# Shaping a nanobody against a death-on-curing family toxin

Target sequence: MARLRNLAAHAKPDIADLAAAYAFGLARHHGFNDGNKRTAWVIARLFLSNNSYRLNANPIDAVKTMEALASGAIEEKELGQWFRNRLLKV

Starting nanobody: QVQLQESGGGLVQPGGSLRLSCAASGFTVSNAILSWVRQAPGEGREWVSVISSKRNEIYYVDSVKGRFTIARDNVKNTLYLLMDSLKSDDTAVYYCAKLGIVPGGRPGVYWGQGTQVTVSS

Predicted structure:
Amino acid sequence: MARLRNLAAHAKPDIADLAAAYAFGLARHHGFNDGNKRTAWVIARLFLSNNSYRLNANPIDAVKTMEALASGAIEEKELGQWFRNRLLKV
Amino acid sequence: QVQLQESGGGLVQPGGSLRLSCAASGFTVSNAILSWVRQAPGEGREWVSVISSKRNEIYYVDSVKGRFTIARDNVKNTLYLLMDSLKSDDTAVYYCAKLGIVPGGRPGVYWGQGTQVTVSS
Repeated sequence: MARLRNLAAHAKPDIADLAAAYAFGLARHHGFNDGNKRTAWVIARLFLSNNSYRLNANPIDAVKTMEALASGAIEEKELGQWFRNRLLKV
Repeated sequence: QVQLQESGGGLVQPGGSLRLSCAASGFTVSNAILSWVRQAPGEGREWVSVISSKRNEIYYVDSVKGRFTIARDNVKNTLYLLMDSLKSDDTAVYYCAKLGIVPGGRPGVYWGQGTQVTVSS
């Protein structure tokens, strides 16, 4: 959770940055198993939905993106941009 | 100030039922993303269920689907976990959790103190 604690200290995050912070913190947390990737995705989606946004993303891309996040192939900022490019206001 | 207080845990036989309660203060449960998280002895934490402000957006971990039900009571400002068909594998400390912005302006999780559920014959 240290990543989540540092986000506000650097720049004013938008909703995509906040969703990425939740997903990143959960996907990269030691002591959680493969179920954490699904949970991280669900929580990010619910956070966005609670703030009146949906993601326009197919399920295969979502899985690949969360796997890449968990393995370190992408970082939190890249995930934030991935979300930002796919937000739909509802 | 956000506070979460769990209750309703206890010792129950396999196949039994319990209802956990989480009394909330400092926010309105109807506007929050709330969850139940459990931690079995010697293990990491596991997200059991999550409920958004909209009832049609509920998540359950596969091991509890069909047996557990998350619900909120907006009048009592309380979150519930109805647990049926309990198994020994469900033995854990159960925490109520709220997703939100924590002190410092960051995304985070507010945790309750936890309530013990023990399923044993």

The target is a death-on-curing family toxin from a type II toxin-antitoxin system of Pseudomonadota. The site is mostly helical, with hydrophobic side chains such as L18, Y22, L26, I43, L46 and F47 alongside polar S49 and N50. The binder's CDR2 lies against target L46, S49 and N50, its CDR3 covers target L18 to Y22, and its framework W47 meets target L26, T39 and I43. Numbering is sequential along each chain and follows no antibody scheme.

All structures and outcomes here are computed predictions, and none has been checked by experiment.

## The CDR2 and CDR3 loops

Trial 1 changes S to L at position 52, where the serine rests against target L46. This is expected to hurt badly. No reliable pose emerges, so contacts cannot explain why.

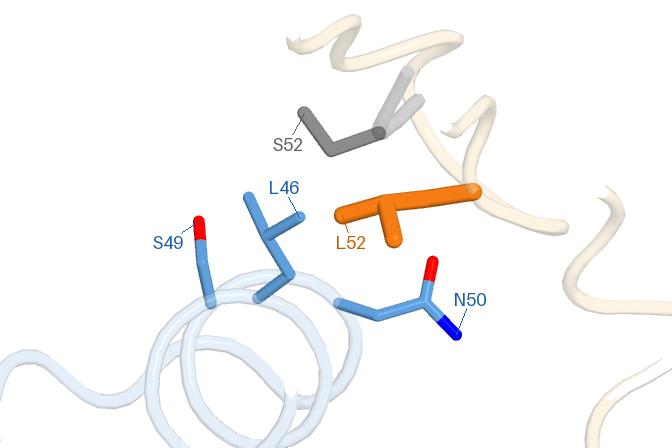
S to L at position 52, with the old side chain gray, the new one orange, and target L46, S49 and N50 blue. Throughout, dashed lines are the polar contacts of just the one model drawn; only those that persist from model to model count as bonds in the text.

Trial 2 combines K to L at position 54, Y to F at position 59 and P to W at position 107. K54 grazes target S49, Y59 hydrogen-bonds to target T39 and touches V42, and P107 sits against target L18, A21 and Y22. The combination is expected to hurt severely. The binder cannot be placed with confidence, and no single replacement can be blamed.

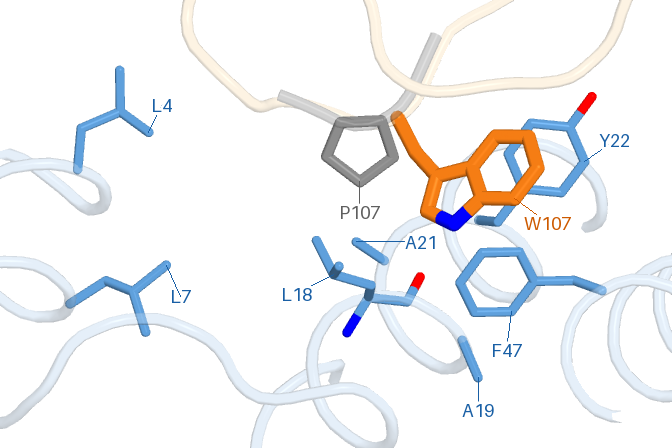
P to W at position 107, among target residues including L18, A21 and Y22.

Trial 3 changes G to L at position 104, a CDR3 residue without lasting target contact. Little difference is expected. Leucine finds no partner either, and the starting design stays.

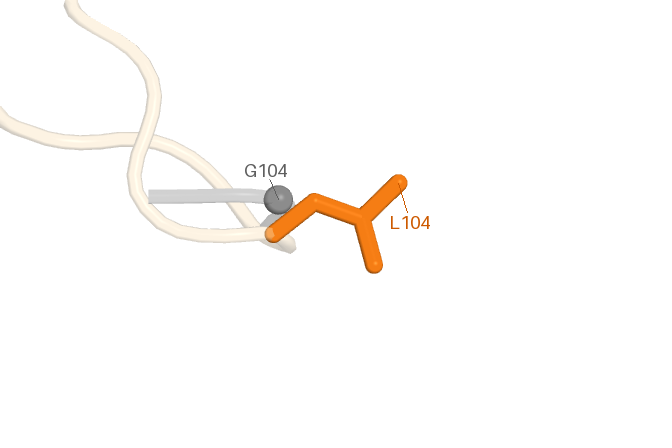
G to L at position 104, with no target residue close enough to draw.

Trial 4 makes three replacements: S to L at position 52, S to T at position 53 and K to R at position 54. S52 touches target L46, S53 hydrogen-bonds to target N50, and K54 grazes target S49. Together they are expected to help, giving the best design so far. L52 lies against target S49 and N50, R54 hydrogen-bonds to the N50 backbone, and binder R55 gains a bond to S49. T53 makes no steady contact. Since L52 alone fares badly, its effect appears to depend on its neighbours.

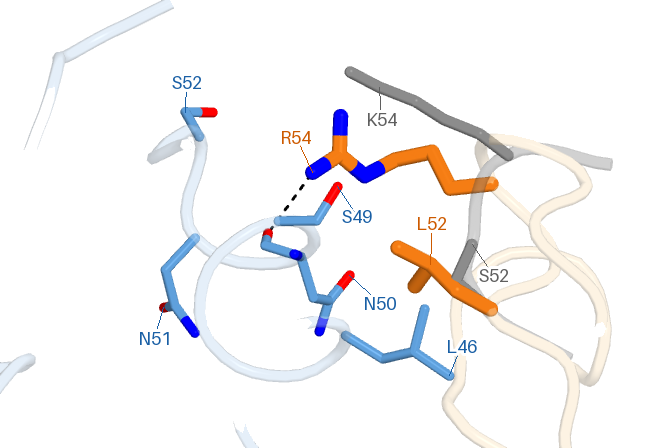
S to L at position 52 and K to R at position 54, near target L46, S49 and N50.

Trial 5 changes R to L at position 54, I to Y at position 101 and P to N at position 107. R54 bonds to the target's N50 backbone, I101 now touches target F47, and P107 covers target L18, A21 and Y22. These are expected to hurt greatly. Without a dependable pose, the cause remains unresolved.

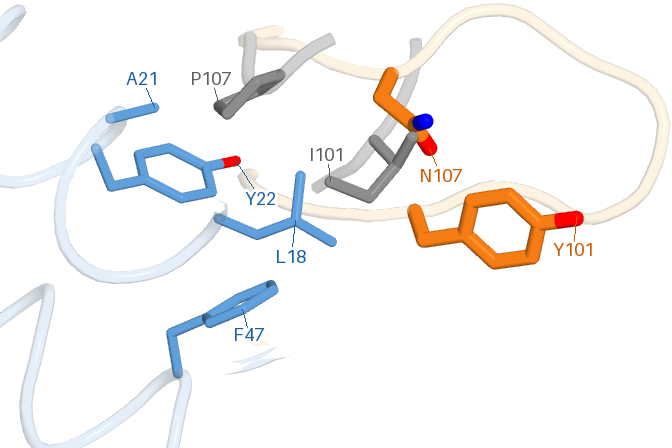
P to N at position 107 and I to Y at position 101, laid onto the earlier pose beside target L18, A21, Y22 and F47.

Trial 6 changes only I to P at position 101, where isoleucine touches target F47. The replacement is expected to help and is carried forward. Proline merely brushes target Y22, and binder G108 loses its backbone bond to that residue. Contacts do not explain the gain, though proline may stiffen the loop usefully.

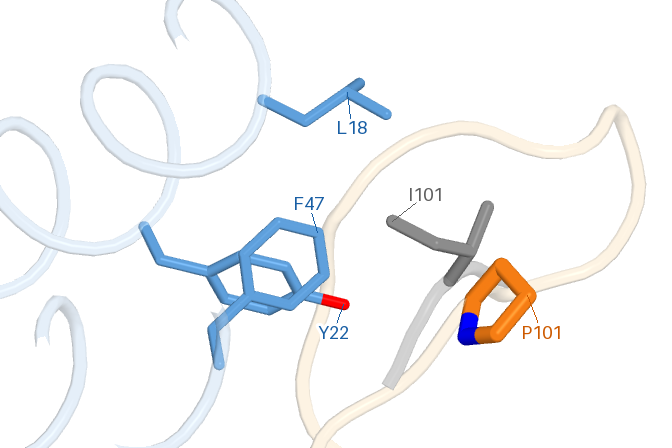
I to P at position 101, with target L18, Y22 and F47.

## CDR1 and the CDR2 edge of the interface

Trial 7 changes S to G at position 30, a CDR1 residue with no steady hold on the target. It is expected to neither help nor hurt, and is not kept. Glycine is equally uninvolved, which probably explains the tolerance.

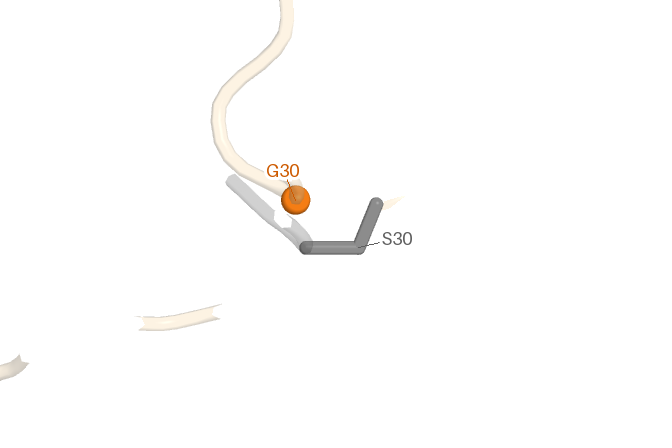
S to G at position 30, with no target residue within drawing range.

Trial 8 changes R to I at position 55, where arginine hydrogen-bonds to the backbone and side chain of target S49. This is expected to hurt. Isoleucine only skims S49, while binder E57 trades its own S49 bond for a salt bridge to target R45. Losing the polar network around S49 is the likely cost.

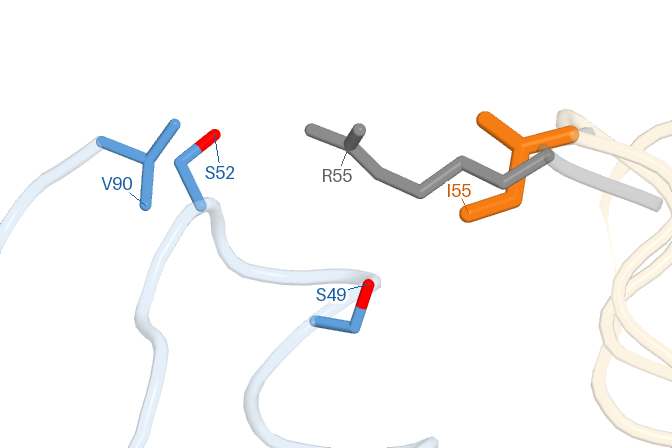
R to I at position 55, near target S49, S52 and V90.

Trial 9 changes E to K at position 57, which touches target L46 and bonds to S49. Reversing the charge is expected to hurt substantially. Both contacts persist, and the binder's framework gains backbone bonds to target N33 and N36, so contacts offer no explanation. Repulsion from target R45 is one possibility.

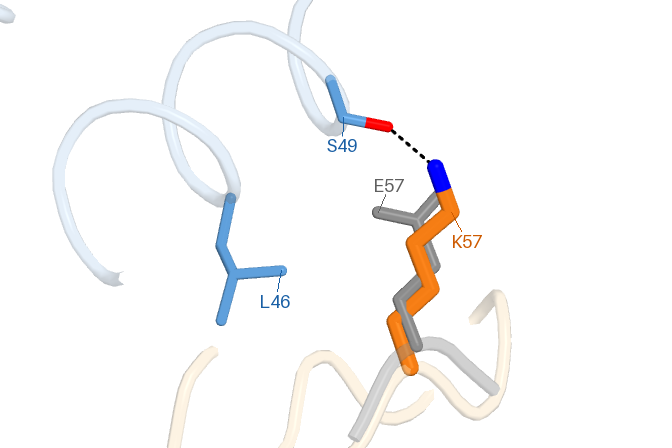
E to K at position 57, beside target L46 and S49.

Trial 10 changes L to S at position 52, where leucine now contacts target L46, S49 and N50. The reversion is expected to hurt. Serine keeps only L46. Binder T53 engages target N50, but binder R54 loses its bonds there and R55 releases the target's S49 backbone. Leucine may help position both arginines.

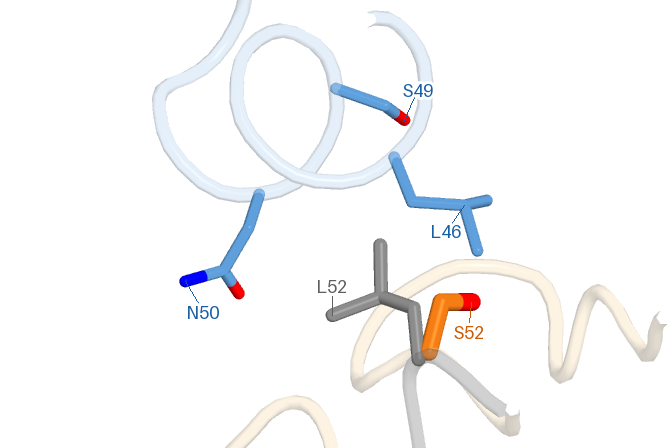
L to S at position 52, with target L46, S49 and N50.

Trial 11 changes T to S at position 53, which lacks steady target contact. Removing this methyl group is expected to hurt sharply. As in trial 1, pairing L52 with S53 yields no trustworthy pose, suggesting that branched threonine supports a loop shape that accommodates the leucine.

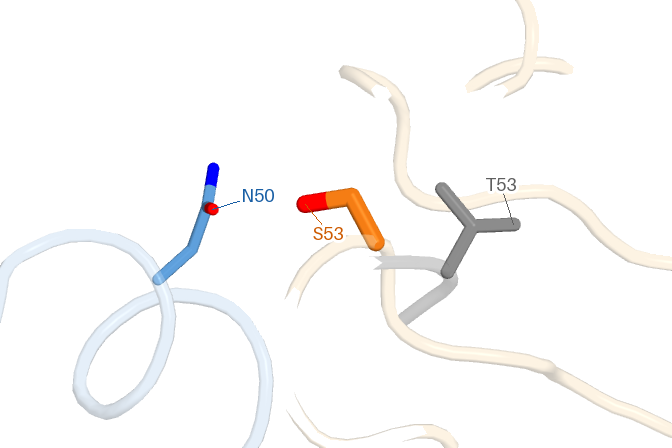
T to S at position 53, laid onto the earlier pose near target N50.

## The surfaces around target Y22 and N50

Trial 12 changes V to F at position 109 in CDR3, where valine makes no lasting target contact. Phenylalanine is expected to help and joins the best design so far. Its ring meets target Y22 and L26, while binder L99 takes over from I33 in touching target F47. The larger side chain probably covers hydrophobic surface that valine cannot reach.

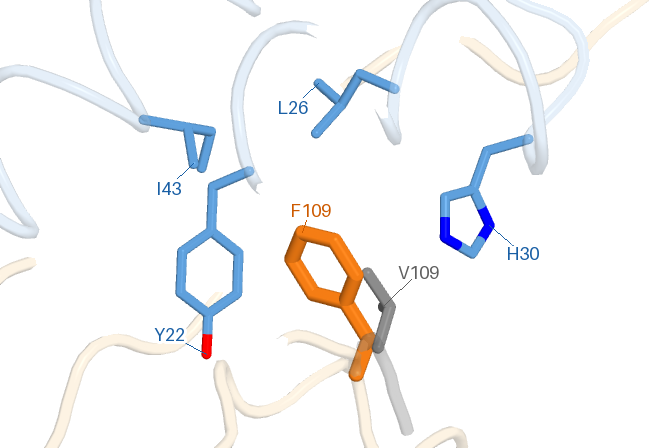
V to F at position 109, with target Y22, L26, H30 and I43.

Trial 13 changes L to Y at position 99, nestled among target Y22, I43 and F47. This is expected to hurt heavily. Tyrosine keeps Y22 and I43 and bonds to the Y22 backbone, but loses F47. New contacts elsewhere, including a salt bridge from binder R106 to target E76, do not compensate. A bulky ring with a polar tip probably fits this hydrophobic spot poorly.

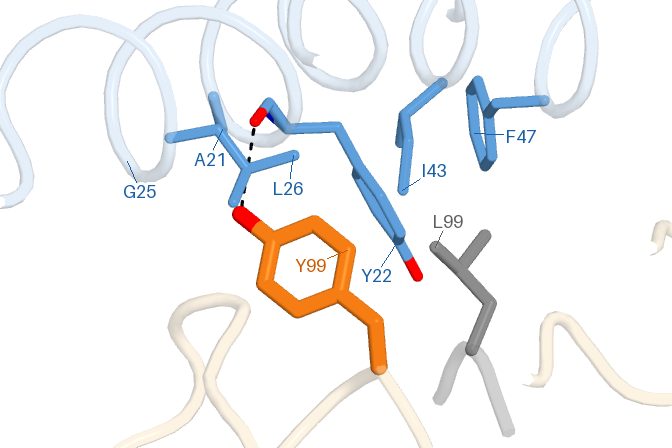
L to Y at position 99, among target residues including Y22, I43 and F47.

Trial 14 changes R to K at position 54, which bonds to the backbone and side chain of target N50. No real change is expected, so arginine stays. Lysine makes both bonds too, suggesting that either long, positive hydrogen-bond donor serves.

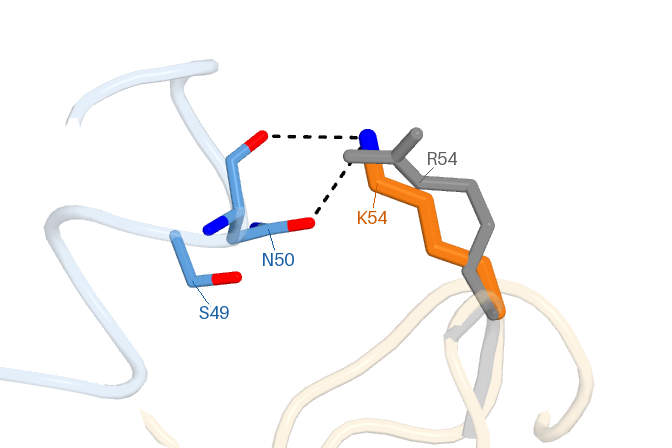
R to K at position 54, beside target S49 and N50.

Trial 15 changes L to T at position 52, which lies against target S49 and N50. Threonine is expected to hurt badly. It touches target L46 instead, and binder T53 displaces R54 as the bonding partner of target N50. This echoes serine in trial 10, so short polar residues here seem to rearrange the loop unfavorably.

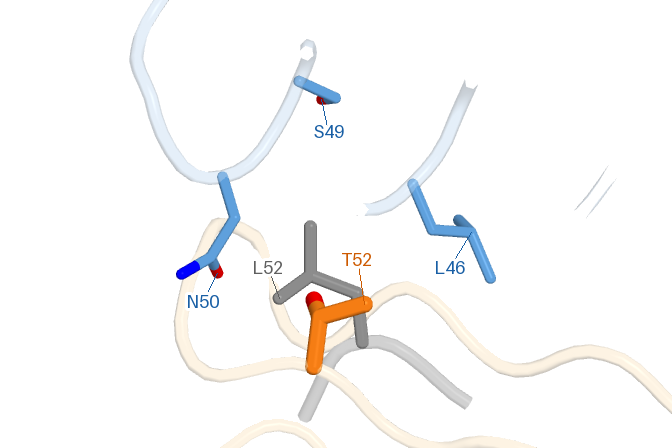
L to T at position 52, with target L46, S49 and N50.

Trial 16 changes F to R at position 109, where the ring covers target Y22 and L26. The replacement is expected to hurt greatly. Arginine retains only Y22, the pose shifts, and binder L99 loses target F47. A flexible, charged side chain probably covers this nonpolar patch poorly.

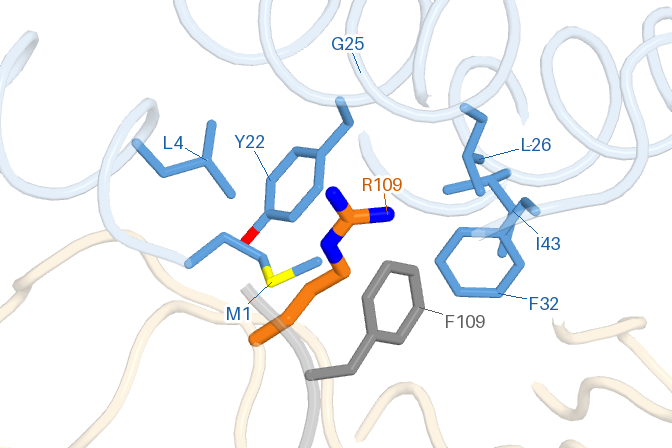
F to R at position 109, among target residues including Y22, L26 and F32.

Trial 17 changes L to H at position 99, again in contact with target Y22, I43 and F47. Histidine is expected to hurt severely. Only the I43 contact survives. Taken with tyrosine, this suggests that the position favors an aliphatic side chain over a ring carrying polar atoms.

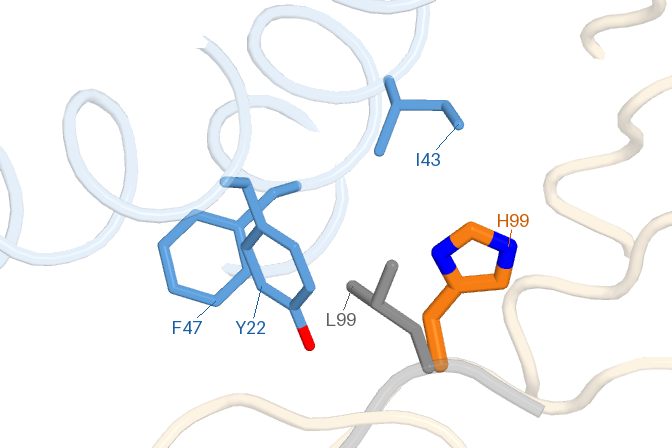
L to H at position 99, with target Y22, I43 and F47.

Trial 18 changes P to L at position 107, set against target L18, A21 and Y22. This is expected to hurt. Leucine loses A21, although the binder gains backbone bonds to target Y22 and N33. Proline's compact, rigid ring probably fits the helix more closely.

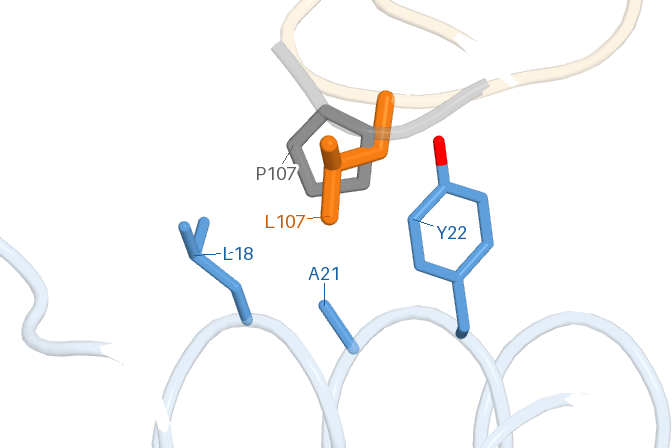
P to L at position 107, beside target L18, A21 and Y22.

## The whole interface

The overall best design comes from trial 12 and carries L52, T53, R54, P101 and F109. Its interface is modelled with confidence and predicted to be far better than the starting one.

Final nanobody: QVQLQESGGGLVQPGGSLRLSCAASGFTVSNAILSWVRQAPGEGREWVSVILTRRNEIYYVDSVKGRFTIARDNVKNTLYLLMDSLKSDDTAVYYCAKLGPVPGGRPGFYWGQGTQVTVSS

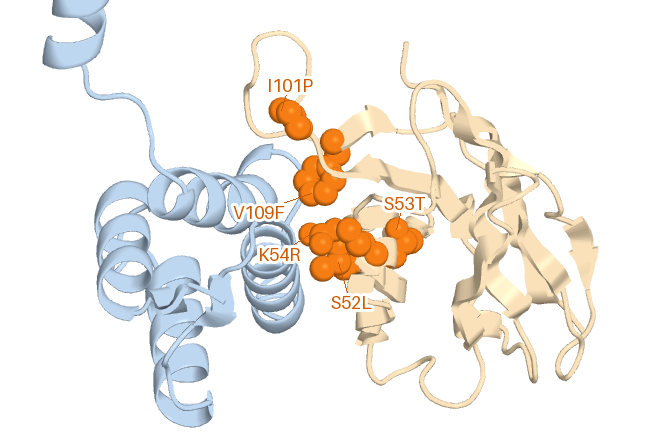
The final complex, with the target pale blue, the binder pale orange and side chains that differ from the start as orange spheres.

The predictions favor a binder that covers the target's hydrophobic helices with well-fitted nonpolar side chains: leucine at 99 against target Y22, I43 and F47, proline at 107 against target L18, A21 and Y22, and phenylalanine at 109 against target Y22 and L26. Binder I33, W47, V50 and Y59 extend this packing, though none is tested alone.

At target S49 and N50, they favor binder L52 supported by T53, with arginine or lysine at 54, arginine at 55 and glutamate at 57 supplying hydrogen bonds. Binder T53 and P101 matter despite scant contact, perhaps by shaping their loops. The predictions advise against polar rings at 99, arginine at 109, leucine at 107, short polar residues at 52, isoleucine at 55, lysine at 57 and pairing L52 with S53.